The target is a methyltransferase from Pseudomonadota, possibly a single domain of it.

Target sequence: MSERIEHFDRLYRDDADPWQVEASWYERRKRALVLAALPRERYRHAFEPGCGNGAMTRQLAQRCDTLLAADFSAEAVAIARETLATSPHVQVERLHLPEQWPAPGAAQFDLILVSELAYYLDDADLACFISHCVDSLNPAGDLVLCHWRHPFDDRRHDVESMYRRFDRAKALSATIHHIETDFQLGVWQRSASL

Starting nanobody, numbered sequentially along the chain: EVQLVESGGGLVQPGGSLRLSCAASGRFFRILAVGWYRQAPGKGRELVAGIFIPGGSIGYADSVKGRFTISRDNAKNTLYLQMNSLRPEDTAVYYCAFLVGLGGGGSSGSKDYWGQGTLVTVSS

All structures and binding outcomes here come from computer prediction, not from measurement.

Step 1 makes the substitutions R30M and D112Y. Binder R30 in CDR1 forms a salt bridge with target E27 and rests on E116 and W148, but lies near the like-charged K30. Binder D112 in CDR3 hydrogen-bonds to target Q20. The pair is predicted to stabilize the complex greatly and becomes the reference, the design that later steps build on. M30 stays on W148, while Y112 lies against target W19 and hydrogen-bonds to D17. Relief of charge repulsion and added aromatic contact could both contribute.

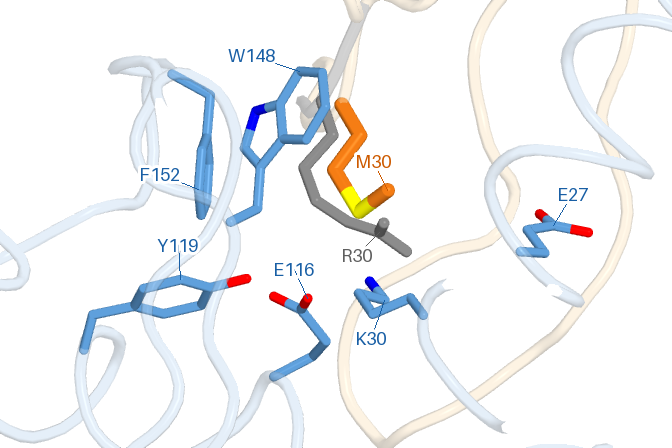
R30M near target E27, K30 and W148, with the old side chain gray, the new one orange and target residues blue. Dashes in these pictures mark polar contacts in a single prediction; only those that persist from model to model count as bonds in the text.

Step 2 tries P54R in CDR2, where the proline sits against target Y26 and W148. This is predicted to destabilize the complex severely, and no reliable binding arrangement emerges. A compact, rigid ring probably suits this aromatic surface better than a long, charged chain.

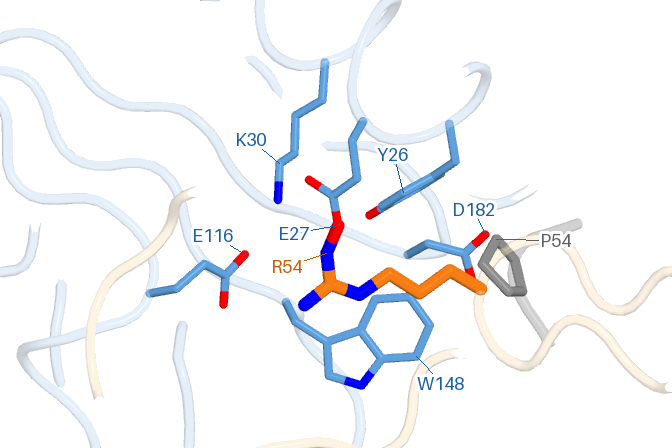
P54R beside target Y26, W148 and D182.

Step 3, L32G, removes a CDR1 side chain that touches target W148. Strong destabilization is predicted, and the binder cannot be placed with confidence. Glycine gives up hydrophobic bulk and may also loosen the loop.

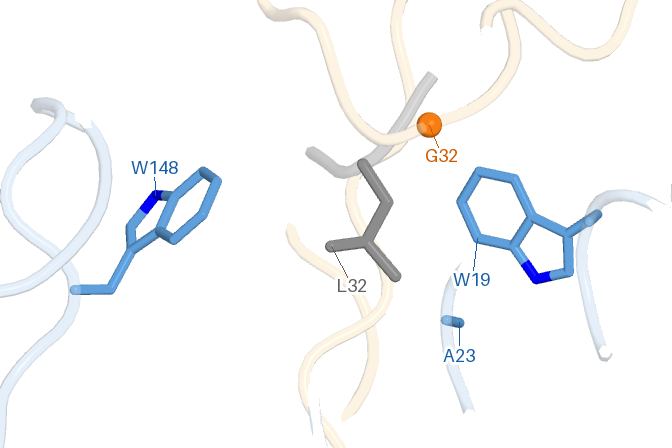
L32G with target W19, A23 and W148.

Step 4 combines F28N, G35M, G106I and S108H. Binder F28 grazes target F152 and D153, and G35 grazes W19. In CDR3, G106 makes a backbone bond to target G50, and S108 hydrogen-bonds to E27 and N53. The set is predicted to destabilize the complex. The binder shifts, with M35 on target W19, I106 on E27 and H108 bonding to D71. These contacts may not repay the disruption of the small CDR3 residues' hydrogen bonds.

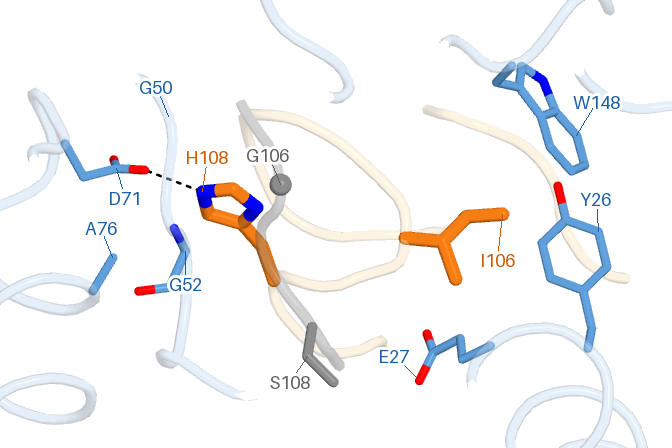
G106I and S108H near target E27, G52 and D71, with the old binder laid onto the new pose.

Step 5 brings S57Q, L99T, S107D and S108Q. Binder S57 brushes target E22, L99 lies on W19, both CDR3 serines bond to N53, and S108 also bonds to E27. Together they are predicted to destabilize the complex sharply, leaving no trustworthy pose. A short, polar threonine next to the tryptophan is one suspect among several.

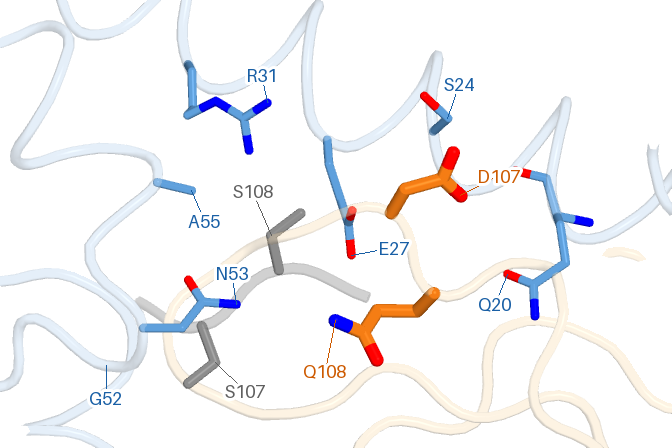
S107D and S108Q near target E27 and N53, with the variant laid onto the earlier design's pose.

Step 6 pairs L99M with Y112L. Both original binder residues contact target W19, and Y112 also hydrogen-bonds to D17. The prediction is a less stable complex. Both replacements still reach W19, but leucine cannot make the tyrosine's hydrogen bond, and other CDR3 bonds to target N53 and E27 disappear. Hydrophobic contact alone seems insufficient here.

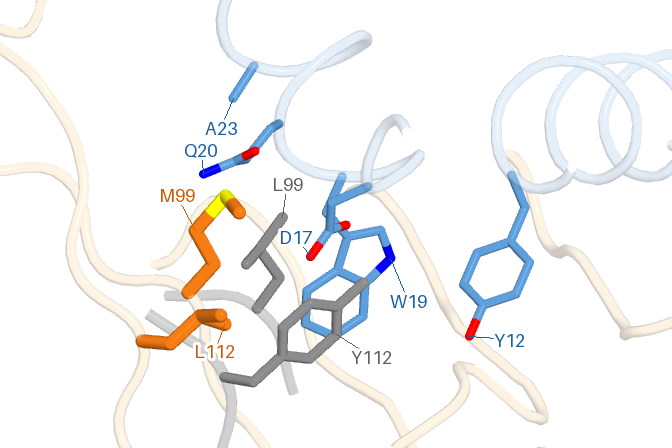
Y112L and L99M around target D17, W19 and Q20.

Step 7 tests F28V and G35R, at binder positions that only skim target F152 and D153, and W19, respectively. The complex is predicted to be heavily destabilized. Yet R35 gains a salt bridge to target D17 and lies on W19, while V28 keeps its faint contacts. The contacts do not explain the size of the loss, though arginine may crowd a site that had no side chain.

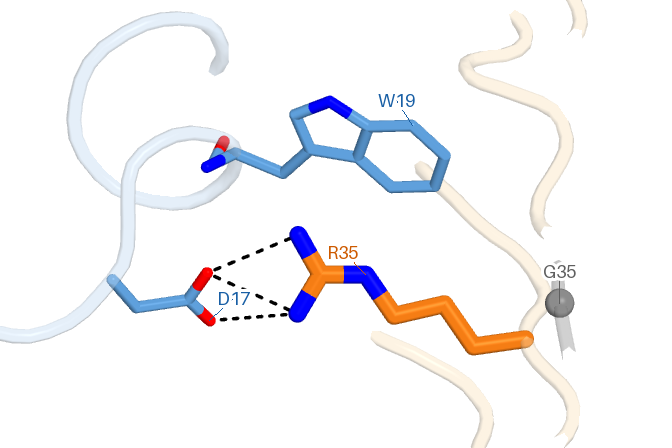
G35R next to target D17 and W19.

Step 8 applies M30R and G55R. Binder M30 rests on target W148, and the backbone of G55 bonds to D182. This pair is predicted to destabilize the complex. R55 keeps the backbone bond, and R30 recovers its salt bridge to target E27 along with its closeness to K30. That repulsion may offset the bridge, although R55 could share the blame.

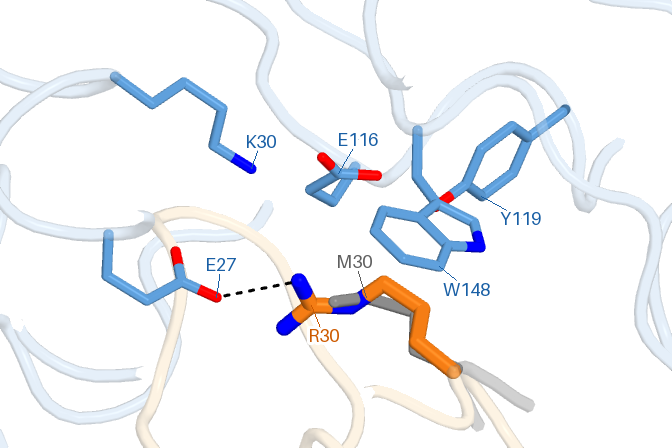
M30R among target E27, K30 and W148.

Step 9 is L32M alone, replacing a binder leucine that leans on target W148. It is predicted to stabilize the complex and is carried forward in the new reference. M32 touches both Y26 and W148, suggesting that its flexible, unbranched chain fits better against the two rings.

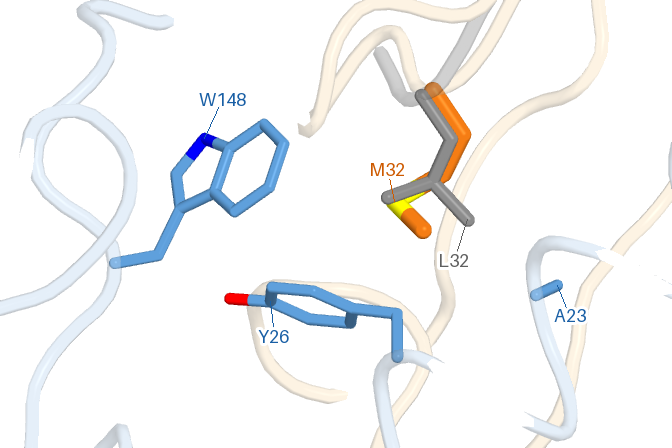
L32M beside target Y26 and W148.

Step 10 introduces G105R and G106L in CDR3. Both glycines lightly touch target E27, and G105 also Y26. Destabilization is the predicted result. In a shifted pose, R105 bonds to the backbone of target G50 and S115, and L106 contacts A23 and E27. Binder L47 leaves target F8 and S110 loses its bond to Q20, so fitting in the larger residues may cost contacts elsewhere.

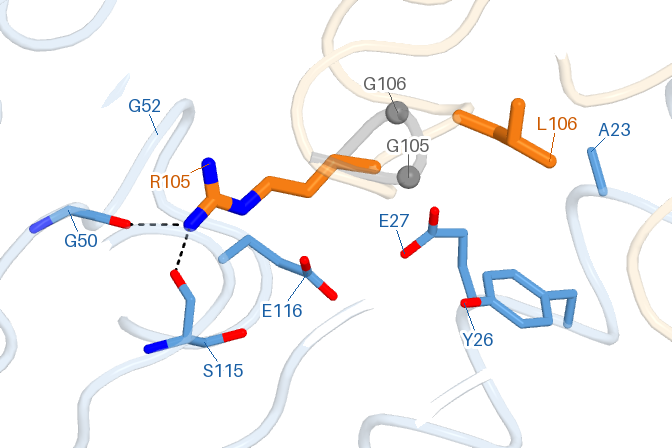
G105R and G106L near target E27, G50 and S115.

Step 11 makes M32V and G106H, where binder M32 lies against target Y26 and W148 and G106 skims E27. Predicted stability is essentially unchanged, and the reference stays. V32 has no consistent target contact and H106 only marginal ones. The contacts do not explain this tolerance, but it suggests that position 32 need not always reach the rings.

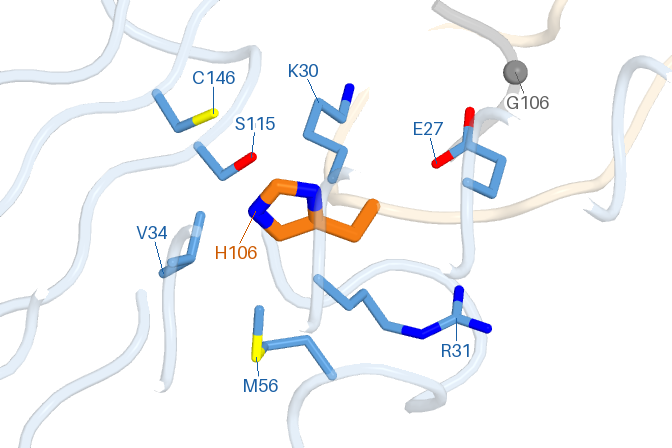
G106H near target E27 and S115, with the old binder laid onto the new pose.

Step 12 groups M30R, M32L, L99R and Y112V. The binder methionines both touch target W148, L99 and Y112 cover W19, and Y112 bonds to D17 and Q20. A large destabilization is predicted. The binder moves, and although R30 forms salt bridges with target E27 and E116, neither R99 nor V112 lies on W19. Losing that CDR3 cover is a plausible cause.

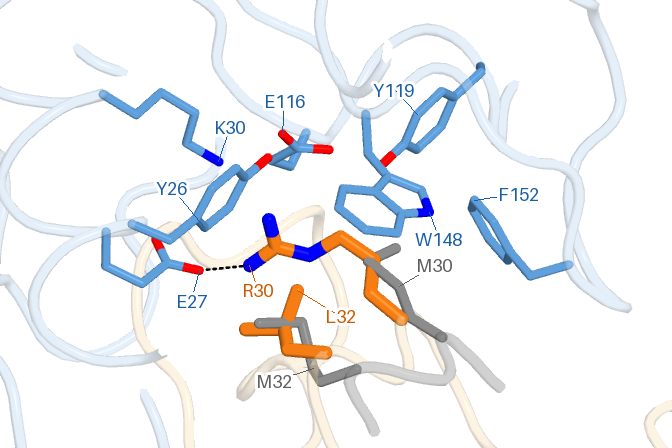
M30R and M32L with target Y26, E27, E116 and W148.

Step 13, L102N, changes a CDR3 leucine with no lasting target contact. It is predicted to destabilize the complex. N102 just reaches target N53, and binder S110 loses its bond to Q20. The effect may be indirect, through the loop's shape.

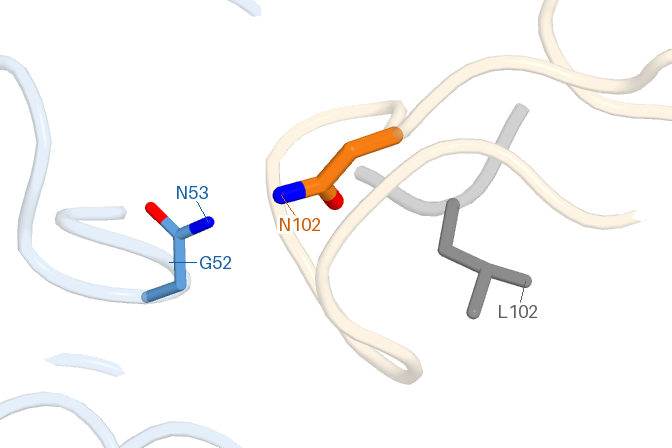
L102N near target G52 and N53.

Step 14 tries M32I, P54I, I58E and G106Y. Binder M32 and P54 share target Y26 and W148, I58 brushes R4 and I5, and G106 brushes E27. The combination is predicted to destabilize the complex substantially. The pose changes: I32 leaves the rings, I54 stays on them and Y106 settles against target Y26 and E27. The added bulk may displace the binder, but no single substitution can be blamed.

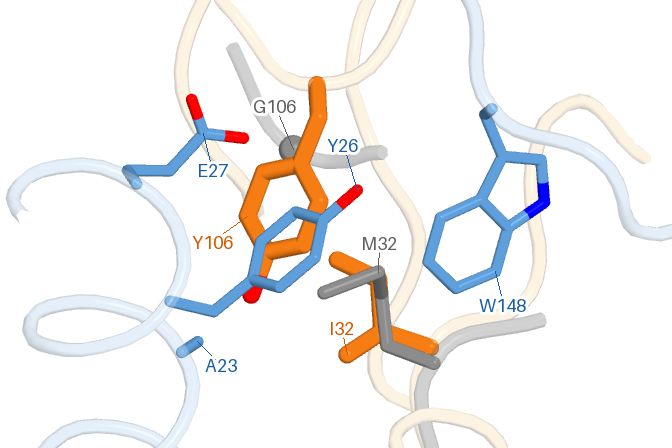
G106Y and M32I around target A23, Y26, E27 and W148.

Step 15 consists of R27K, A33V, P54Y and S57D. Binder R27 forms a salt bridge with target D154, A33 touches W19, P54 touches Y26 and W148, and S57 touches R4. The complex is predicted to be far less stable, with no dependable placement of the binder. Enlarging residues 33 and 54 may overfill snug sites against the aromatic rings.

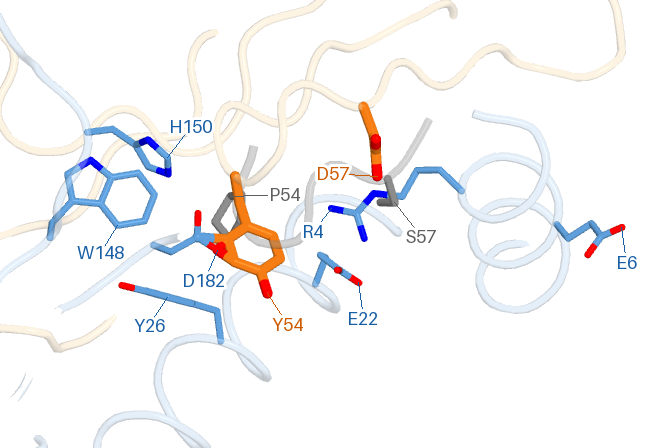
P54Y and S57D near target R4, Y26 and W148.

Step 16 makes G55F, F98V, G104S and G105R. Binder G55 bonds through its backbone to target D182. The rest make only glancing contacts: F98 with W19, G104 with E116, Y119 and Y120, and G105 with Y26 and E27. The set is predicted to stabilize the complex and becomes the reference. F55 keeps the backbone bond, R105 lies against target F72 and Y120, and binder M30 gains Y119. Arginine can pair well with aromatic rings, but G105R also appears in the unfavorable step 10, so any benefit likely depends on the surrounding loop.

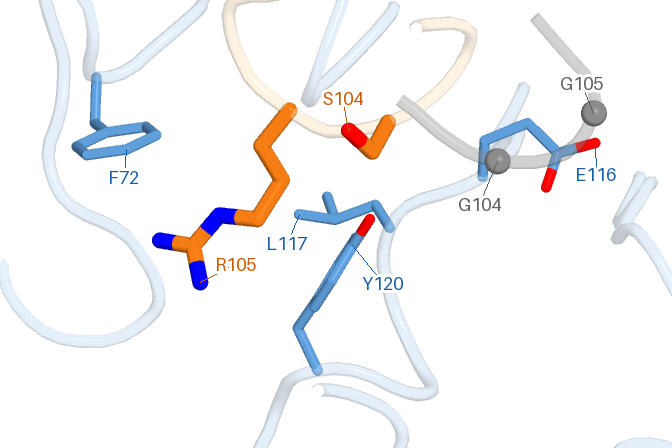
G105R and G104S near target F72 and Y120, with the old binder laid onto the new pose.

Step 17 tests R27Y and M30V. Binder R27 contacts target D153 and pairs with D154, while M30 spans Y119, W148 and F152. These substitutions are predicted to destabilize the complex. Y27 trades the salt bridge for a backbone bond to D153, binder F28 loses its bonds to that residue, and V30 reaches only W148. Both the lost charge and the shorter reach may matter.

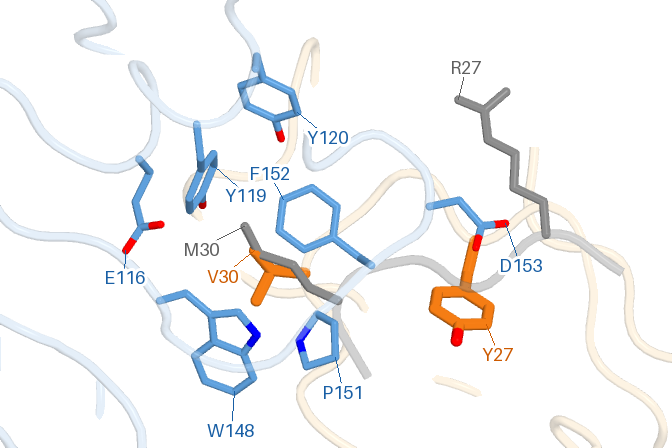
M30V and R27Y with target Y119, W148, F152 and D153.

Step 18 is L99V, shortening a CDR3 side chain that rests on target W19. This is predicted to destabilize the complex drastically. V99 makes no persistent contact, the binder shifts, and its framework residue Y37 also leaves W19. Leucine's reach appears to help anchor the whole arrangement.

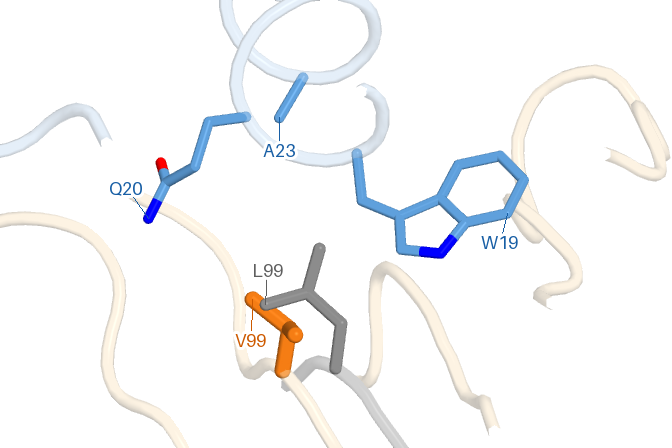
L99V beside target W19, Q20 and A23.

The best design overall comes from step 16 and carries R30M, L32M, G55F, F98V, G104S, G105R and D112Y. It is predicted to form a much more stable complex than the starting nanobody, with moderate confidence in the modelled interface.

Final sequence: EVQLVESGGGLVQPGGSLRLSCAASGRFFMIMAVGWYRQAPGKGRELVAGIFIPFGSIGYADSVKGRFTISRDNAKNTLYLQMNSLRPEDTAVYYCAVLVGLGSRGSSGSKYYWGQGTLVTVSS

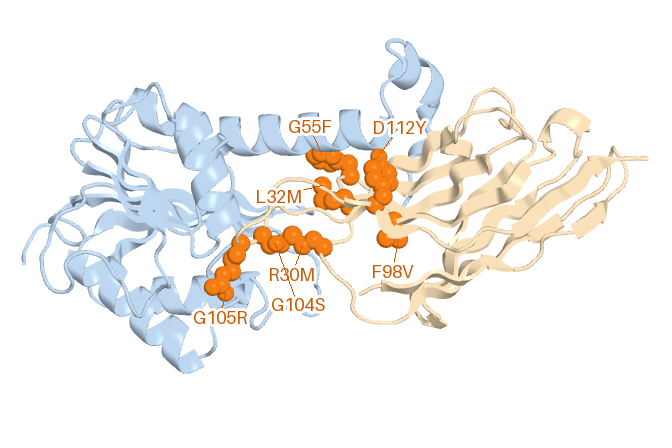
The final complex, with the target pale blue, the binder pale orange and side chains that differ from the start as orange spheres.

The predictions favor a binder that covers two aromatic sites on this target. Target W19 is enclosed by binder A33, Y37, L47, A97, L99 and Y112. It appears to want leucine's reach at 99 and, at 112, a ring that can also hydrogen-bond to nearby D17 and Q20. Around target Y26 and W148, the favored residues are proline at 54 and methionine at 32, supported by I53 and a long, uncharged M30 that extends to Y119 and F152. The evidence for positions 30 and 112 comes only from combined substitutions.

At the edges, the best design keeps binder R27 paired with target D154, sets R105 against F72 and Y120, and makes backbone bonds from residues 28, 55 and 58.

The predictions argue against glycine at 32, arginine at 54, valine at 99 and asparagine at 102. Less directly, they discourage enlarging G35 or placing a positive charge at binder position 30, close to target K30. A new salt bridge does not by itself improve predicted stability, and preserving the fit around the two tryptophans looks like the safer priority.